Researcher: A cysteine in the loop just before a charged helix marks this site on CopZ, a copper chaperone from Actinomycetota. The binder is an antibody Fv.

Target: MAIQKETYPVLGMTCAVCVRKIEKVLEQMEGILEVSVNFASENIRLAYDDQKTGIERISKTIKDIGYELLV

Starting design: VH: EVQLVESGGGLVQPGGSLRLSCAASGFTFSSYWMNWVRQAPGKGLEWVSYIKILRGTAYYADSVKGRFTISRDNAKNSLYLQMNSLRAEDTAVYYCARDFFKPSRGGIFIPFDYWGQGTLVTVSS VL: DIVMTQSPLSLPVTPGEPASISCRSSQSLQDNHGDSYLDWYLQKPGQSPQLLIYLASNRYSGVPDRFSGSGSGTDFTLKISRVEAEDVGVYYCMQSFDSFTFGQGTRLEIK

Folding the sequences together gives this model.
């Protein structure tokens, strides 16, 4: 397994409940090892197993709930 | 059927400690964020803490931060609240409650959709 | 901190008549998608709270259709079209927009 660790900007994150929604949807994904959202700087730190998921799937998941990950 | 059963309440002196438990059944406990909410006798409801599912990351109300520790054991379907340095104002019925999140279009967040029956903590000298 | 204010605090009602409870927040509870993060709970005597309404206007599963929620932003209303004896208890609104804050409660009683 190869663990990918990266920080990405997130668009549309305008409230504390937005943070909870993003964190919860990502925590439910297979292969996600760490999710840390920084509301003040509008970014997200991710750690994931690239054999189980990828940034394209993560980005689509975030977009489906109304936010945008800048890859 | 979803069930949440709290235990571990009792009488404790100020400055003392107490550990609450919440036994969960009827749902996949490891997939849900869990909360503690309390109600002082004759008063309203106050959120205390929640815990996420990854790495046990936890959040606390300012009134309990540094004194209370929320934790979970997914293998035992159990939620815990370690309460230290207890004060008279911590006297309350403590409820465990779960959050529901449906990741459909726009995401639907439903906090505290099920509650336990509560356990009474009395902090008195 | 978001302050939640309910009115009235005490609401005596004759069975069969409508009831209305107001909840106001000190700031908007609306996100950029138009959802208002306001929920309603009922605590019947001797029981734990139970969810009635989420996202201002959605009835939770199993909640009778005589309960309805409305409002957005800062002003919210819970209505009971015909009060029944089993509706007695304390009604709480709660915001989940920034942390969690409950209103002080409205005690509904049969007169």
């Amino acid at each position: 397994m190869a663990i990918q660790k990266e920080t990405y900007p997130v668009l549309g994150m305008t409230c504390a409940v937005c943070v909870r929604k993003i964190e919860k949807v990502l925590e439910q994904m297979e292969g996600i090892l760490e999710v840390s959202v920084n509301f003040a700087s509008e970014n997200i730190r991710l750690a994931y197993d690239d054999q189980k998921t990828g940034i394209e799937r993560i980005s689509k998941t975030i977009k489906d709930i109304g936010y945008e990950l800048l890859v | 059927e979803v069930q949440l059963v709290e235990s571990g309440g009792g009488l404790v002196q100020p400055g003392g400690s107490l550990r609450l438990s919440c036994a969960a059944s009827g749902f996949t406990f490891s997939s849900y964020w869990m909360n503690w909410v309390r109600q002082a006798p004759g008063k309203g409801l106050e959120w205390v803490s929640y815990i996420k599912i990854l790495r046990g990351t936890a959040y606390y109300a300012d009134s309990v931060k540094g004194r209370f520790t929320i934790s979970r054991d997914n293998a035992k379907n159990s939620l815990y609240l370690q309460m230290n340095s207890l004060r008279a104002e911590d006297t309350a019925v403590y409820y465990c409650a779960r959050d529901f999140f449906k990741p459909s279009r726009g995401g639907i967040f439903i906090p505290f959709d099920y509650w336990g029956q509560g356990t009474l903590v009395t902090v008195s000298s | 901190d978001i302050v939640m204010t309910q009115s009235p605090l005490s609401l005596p009602v004759t069975p069969g008549e409508p009831a209305s409870i107001s909840c106001r927040s000190s700031q908007s509870l609306q996100d950029n998608h138009g959802d208002s993060y306001l929920d309603w709970y009922l605590q019947k005597p001797g029981q734990s709270p139970q969810l009635l309404i989420y996202l201002a206007s959605n009835r939770y599963s199993g909640v009778p259709d005589r309960f309805s929620g409305s409002g957005s932003g800062t002003d919210f209303t819970l209505k009971i079209s015909r009060v029944e004896a089993e509706d007695v208890g304390v009604y709480y609104c709660m915001q989940s927009f920034d942390s969690f804050t409950f209103g002080q409660g409205t005690r509904l009683e049969i007169k």

Modeller: All structures and binding outcomes here are computed, not measured. Numbering is sequential along each chain; H: and L: mark the antibody's heavy and light chains, and unprefixed residues are the target's.

Researcher: How do L:Ser96 to Asn and L:Asp98 to Gln change affinity?

Modeller: Predicted affinity stays about the same, so the starting design remains the current lead. In CDR-L3, L:Asn96 keeps its backbone hydrogen bond to Arg20 and adds another, while L:Gln98 still rests against Ala16. L:His33 losing Tyr67 may offset the gain.

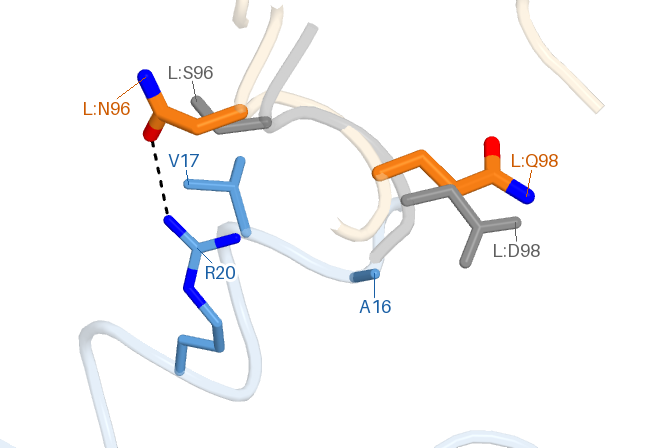
L:Ser96 to Asn and L:Asp98 to Gln near Ala16 and Arg20, with old side chains gray, new ones orange and target residues blue. Here and below, any dashes link polar atoms that lie close in one sampled model; the text goes by what most predictions agree on, which may be fewer bonds.

Researcher: Which way does binding move with H:Tyr50 to Met and H:Leu54 to His?

Modeller: Downward, in the prediction, and the variant cannot be placed reliably. In CDR-H2, H:Tyr50 grazes Arg20 and H:Leu54 lies against Glu27, Ile32 and Leu33. Polar histidine may suit that largely greasy patch poorly.

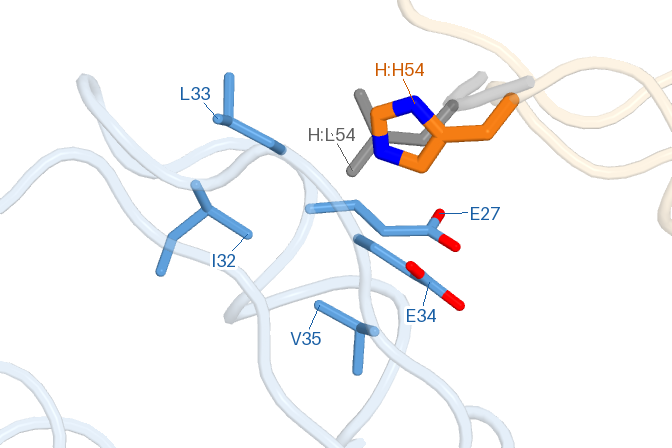
H:Leu54 to His beside Glu27, Ile32 and Leu33.

Researcher: How do H:Lys52 to Tyr, H:Arg55 to Phe and L:Asp31 to Val alter recognition?

Modeller: Predicted recognition worsens sharply, with no dependable pose. H:Arg55 and L:Asp31 make only glancing contacts, but H:Lys52 forms salt bridges with Glu23 and Glu27, so losing its charge is the likeliest cause.

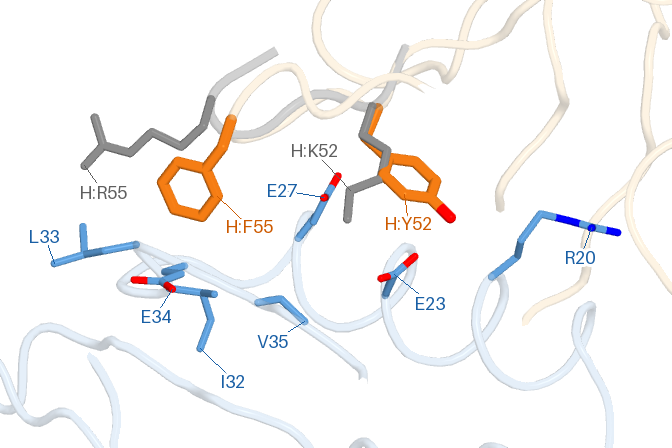
H:Lys52 to Tyr and H:Arg55 to Phe near Glu23, Glu27 and Leu33, laid onto the earlier pose.

Researcher: How does H:Lys52 to Arg with H:Leu54 to Ile stack up?

Modeller: Ahead on predicted binding, and it becomes the current lead. Arginine's broad guanidinium group keeps both salt bridges and adds a hydrogen bond to the Val35 backbone. H:Ile54 retains leucine's contacts. That points toward arginine, although neither replacement appears alone.

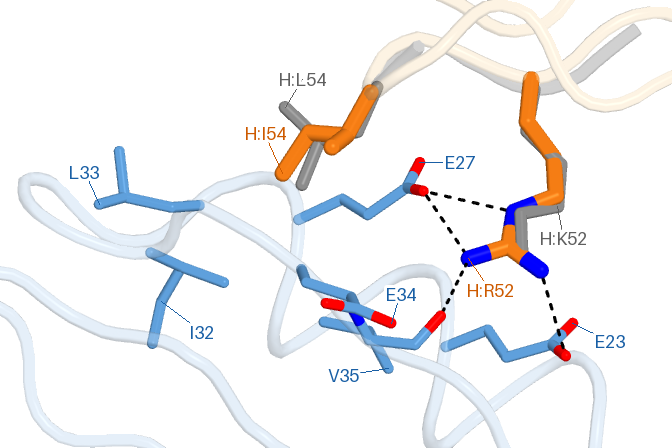
H:Lys52 to Arg and H:Leu54 to Ile near Glu23, Glu27, Ile32 and Val35.

Researcher: Would you keep H:Arg55 to Asn with H:Phe101 to His?

Modeller: Drop it; modelled binding suffers. H:Asn55 gives up a salt bridge to Glu34. In CDR-H3, phenylalanine covers Lys21, Lys24 and Val25, whereas the smaller, more polar histidine misses Lys21. Either loss could matter.

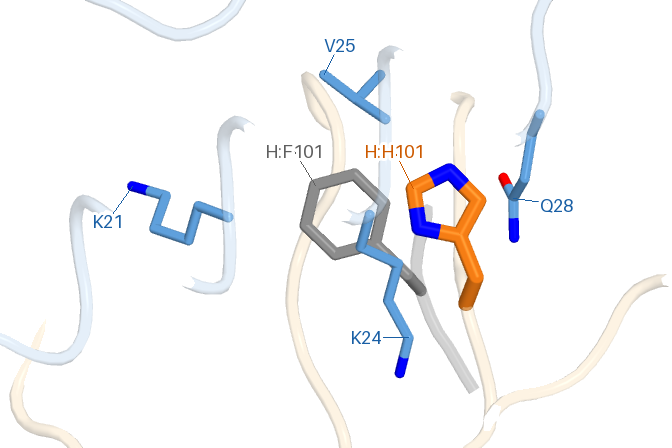
H:Phe101 to His beside Lys21, Lys24 and Val25.

Researcher: Do H:Arg52 to Asp and L:His33 to Lys damage the interface?

Modeller: Yes, predicted binding suffers badly, and the placement is uncertain. Aspartate would face two glutamates, probably turning attraction into repulsion. In CDR-L1, the replacement also removes a histidine that touches Tyr67 and hydrogen-bonds to the Gly66 backbone.

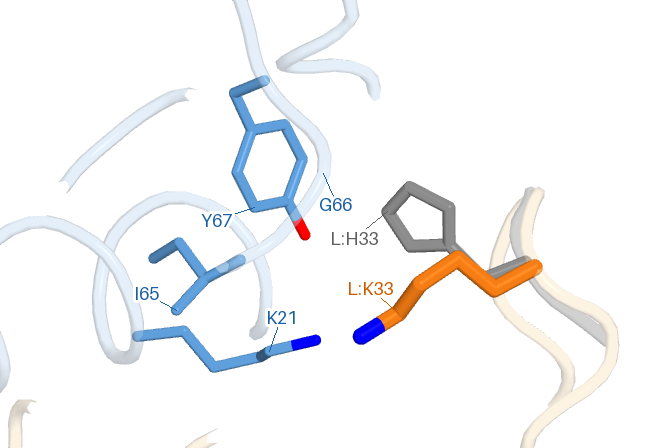
L:His33 to Lys near Gly66 and Tyr67, laid onto the earlier pose.

Researcher: What do H:Ile53 to Asn and H:Phe109 to Tyr do to affinity?

Modeller: They are predicted to raise it, and both are carried forward. The replaced positions hardly explain why: H:Asn53 loses a backbone hydrogen bond to Glu27, and H:Tyr109 keeps Arg20 but leaves Lys24. The benefit may be indirect, since the H:Ser31 backbone now bonds to Lys24, H:Trp33 regains packing against Glu27, and L:Phe100 meets Arg20.

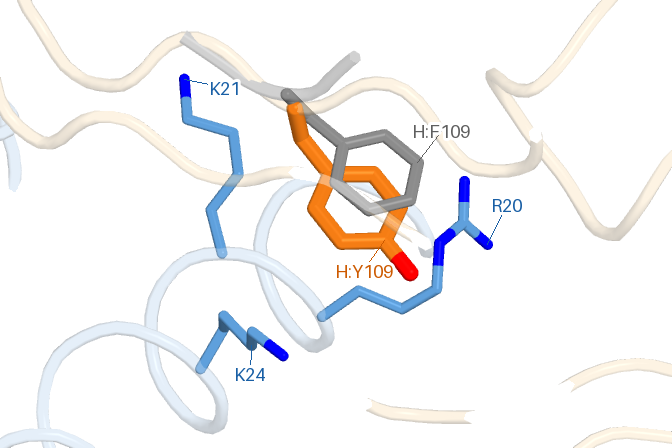
H:Phe109 to Tyr beside Arg20, Lys21 and Lys24.

Researcher: Which direction does binding take with H:Phe101 to Tyr and L:Phe100 to Glu?

Modeller: Steeply downward, as modelled. L:Glu100 trades packing for a salt bridge with Arg20, and H:Tyr101 bonds through its backbone to Gln28 but leaves Lys21. Backbone hydrogen bonds from H:Ser31, H:Gly106 and L:Phe97 disappear, suggesting that the new polar contacts come with a poorer overall fit.

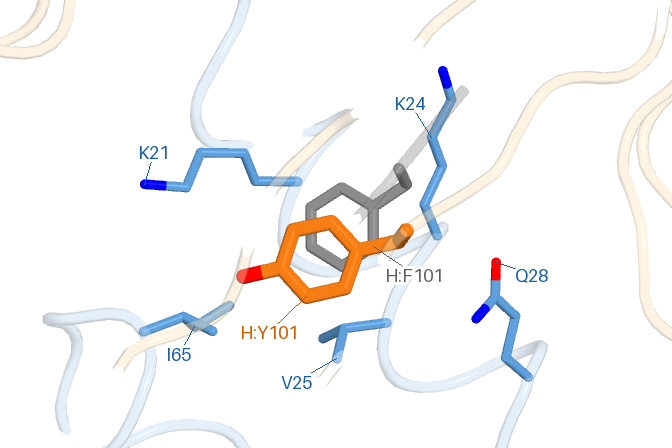
H:Phe101 to Tyr near Lys21, Lys24, Val25 and Gln28.

Researcher: How is recognition affected by H:Arg52 to Met, L:Asn32 to Ser and L:Tyr37 to Met?

Modeller: It is predicted to be far worse, with no trustworthy pose. Methionine cannot supply arginine's salt bridges or tyrosine's hydrogen bond to Lys21. L:Asn32's bond to the Gly12 backbone is also at risk, so blame cannot be divided.

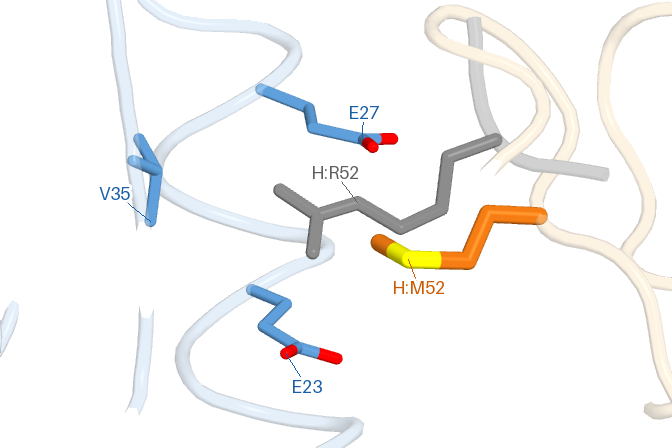
H:Arg52 to Met near Glu23, Glu27 and Val35.

Researcher: Where do H:Tyr32 to Asn, H:Arg52 to Ala and H:Arg55 to Tyr stand against the current lead?

Modeller: Far behind in the prediction, without a settled pose. H:Tyr32 only brushes Lys24, and H:Arg55 leans on Glu34. Alanine leaves the Glu23 and Glu27 pair without its positive partner, probably the greater cost.

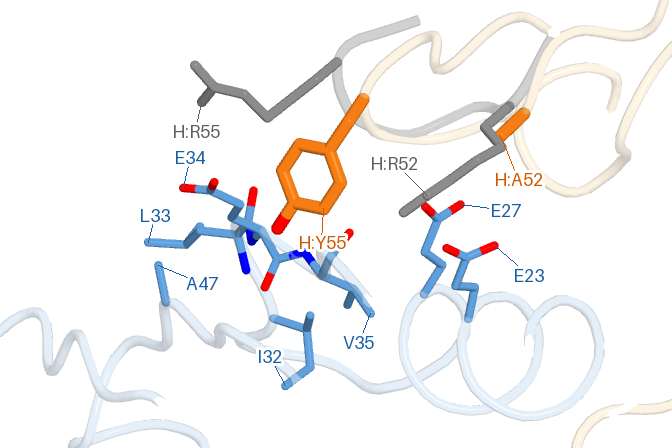
H:Arg52 to Ala and H:Arg55 to Tyr near Glu23, Glu27 and Glu34, laid onto the earlier pose.

Researcher: Keep or drop H:Phe101 to Tyr, H:Tyr109 to Ile and L:Asp31 to Gly?

Modeller: Drop them; computed binding falls heavily. H:Ile109 reaches Arg20, Lys21 and Lys24, but H:Tyr101 again leaves Lys21. Glycine removes L:Asp31's salt bridge to Lys21, and H:Asp99 loses its own to Lys24. Extra packing apparently cannot make up for those charge pairs.

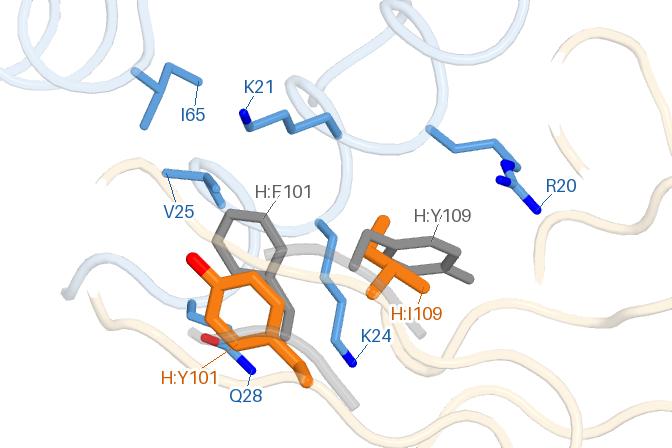
H:Phe101 to Tyr and H:Tyr109 to Ile around Arg20, Lys21 and Lys24.

Researcher: Do H:Gly106 to Met, L:Ser99 to Met and L:Phe100 to Tyr harm the interface?

Modeller: Yes, predicted binding is much weaker. The backbone at H:106 switches its hydrogen bond from Lys21 to Asp64, L:Tyr100 loosens against Arg20, and L:Met99 stays marginal. H:Ser31 and H:Trp33 also lose contacts, suggesting a shifted grip on the helix.

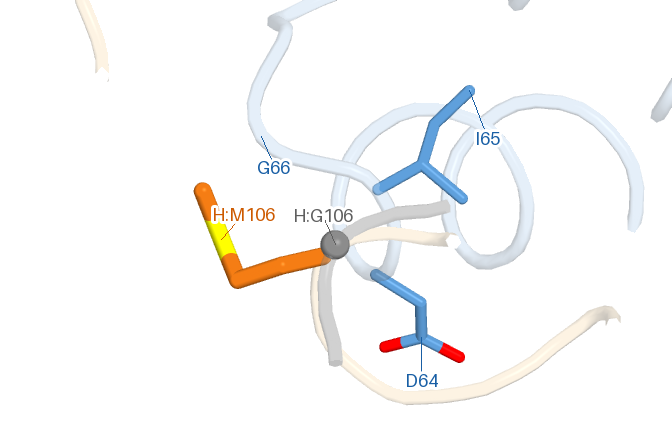
H:Gly106 to Met near Asp64, Ile65 and Gly66.

Researcher: How does affinity respond to H:Tyr50 to Gly and H:Asn53 to Asp?

Modeller: It is expected to drop sharply, and no reliable pose emerges. Glycine removes a ring that now rests against Arg20, while aspartate puts negative charge near Glu27. Either could unsettle CDR-H2.

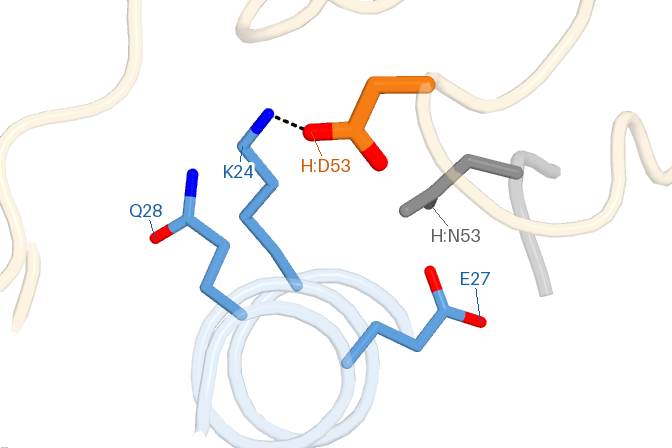
H:Asn53 to Asp near Lys24, Glu27 and Gln28.

Researcher: Does binding go up or down with H:Ile54 to Met and L:Ser96 to Thr?

Modeller: Down, by prediction. The longer methionine adds Leu33 and Glu34 to its contacts, and threonine keeps the backbone bond to Arg20. However, H:Ser31's bond to Lys24 and L:Asp31's salt bridge to Lys21 vanish, which may outweigh the wider reach.

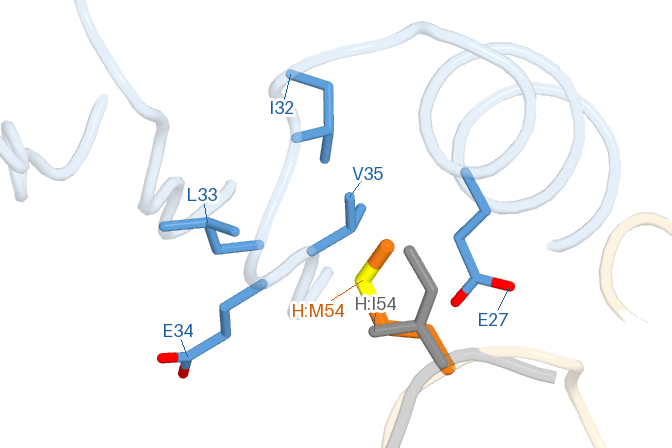
H:Ile54 to Met beside Glu27, Ile32, Leu33 and Glu34.

Researcher: What happens to recognition with H:Arg52 to Gly, L:Tyr37 to Ile and L:Ser99 to Asp?

Modeller: Modelled recognition deteriorates greatly, leaving the pose unresolved. L:Ser99 hardly reaches Arg20, so the likelier costs are arginine's salt bridges and the tyrosine that covers Val17 and bonds to Lys21.

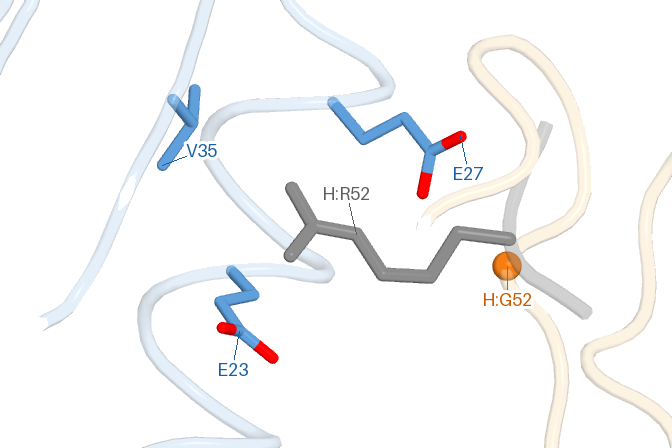
H:Arg52 to Gly near Glu23, Glu27 and Val35.

Researcher: How does H:Trp33 to Leu with L:Asp98 to Leu compare?

Modeller: Far behind on predicted binding, with no convincing placement. In CDR-H1, tryptophan spans Arg20, Glu23, Lys24 and Glu27, hydrogen-bonding to Glu27. Leucine lacks both that breadth and the donor, which probably matters more than L:Asp98's contact with Ala16.

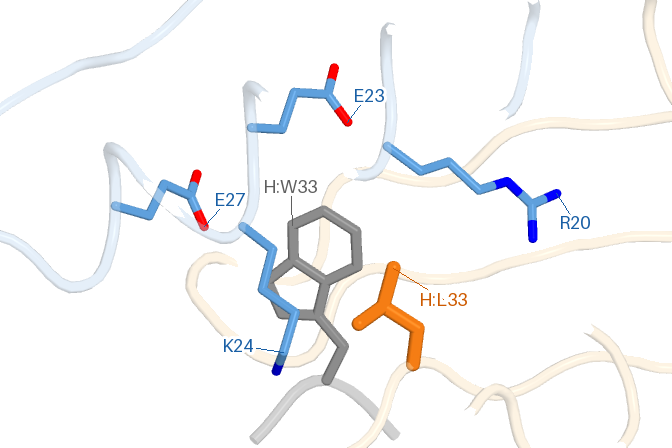
H:Trp33 to Leu facing Arg20, Glu23, Lys24 and Glu27.

Researcher: Would you keep H:Tyr32 to Asn, H:Gly106 to His and L:Ser99 to Gly?

Modeller: Keep them; predicted binding improves, making this the current lead. H:His106 preserves the backbone bond to Lys21, the other two remain peripheral, and H:Ile54 regains Leu33. These small contact changes do not clearly explain the improvement.

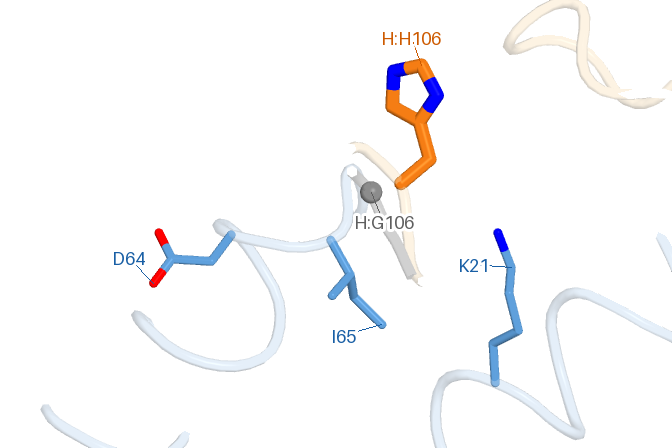
H:Gly106 to His near Lys21, Asp64 and Ile65.

Researcher: Do L:Ser96 to Tyr and L:Asp98 to Tyr damage the interface?

Modeller: Yes, modelled binding suffers. Both tyrosines bond to Arg20 through their backbones, but L:98 leaves Ala16. H:Ser31's bond to Lys24 and L:Asp31's salt bridge to Lys21 are lost, perhaps because the bulky rings shift the fit.

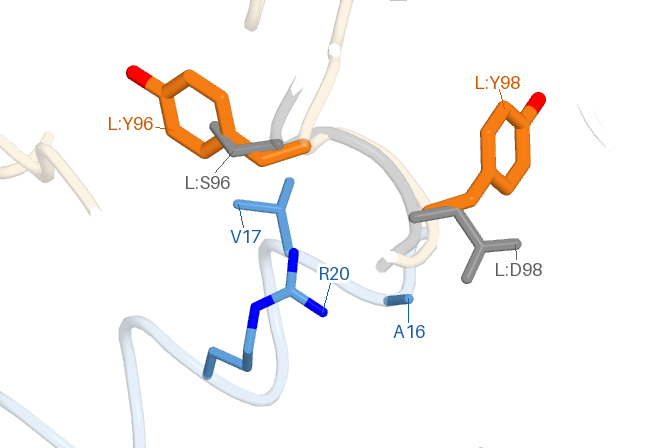
L:Ser96 to Tyr and L:Asp98 to Tyr near Ala16, Val17 and Arg20.

Researcher: Which design is best overall?

Modeller: The one carrying H:Asn32, H:Arg52, H:Asn53, H:Ile54, H:His106, H:Tyr109 and L:Gly99. Its predicted binding is far better than the start's, with a confidently modelled interface.

Final design: VH: EVQLVESGGGLVQPGGSLRLSCAASGFTFSSNWMNWVRQAPGKGLEWVSYIRNIRGTAYYADSVKGRFTISRDNAKNSLYLQMNSLRAEDTAVYYCARDFFKPSRHGIYIPFDYWGQGTLVTVSS VL: DIVMTQSPLSLPVTPGEPASISCRSSQSLQDNHGDSYLDWYLQKPGQSPQLLIYLASNRYSGVPDRFSGSGSGTDFTLKISRVEAEDVGVYYCMQSFDGFTFGQGTRLEIK

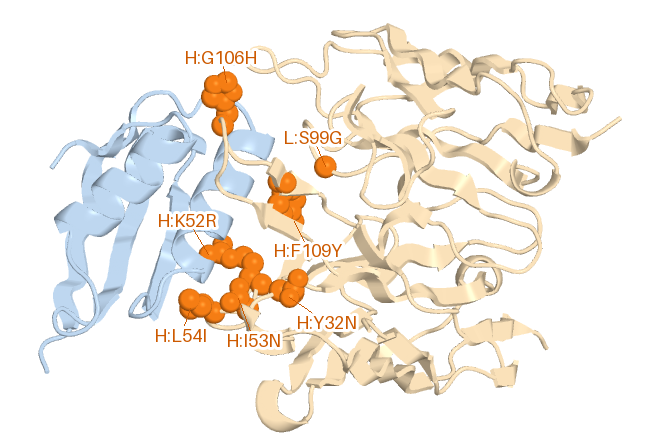
The final complex, with the target pale blue, the binder pale orange and side chains that differ from the start as orange spheres.

Researcher: What does this target want from a binder?

Modeller: The predictions favor matching charges along its helix: arginine at H:52 for Glu23 and Glu27, and aspartates at L:31 and H:99 for Lys21 and Lys24. They favor aromatics across that face, namely H:Trp33, H:Phe101, H:Tyr109, L:Tyr37 and L:Phe100, with L:Phe97 against Cys15 and Val17. A branched hydrophobic side chain at H:54 suits Ile32 and Leu33.

They disfavor losing the positive charge at H:52, placing acids near Glu27, shrinking H:Trp33, making H:101 more polar, and gaining contacts at the expense of bonds to Lys21 and Lys24. Every variant combines replacements, so these individual preferences remain inferences.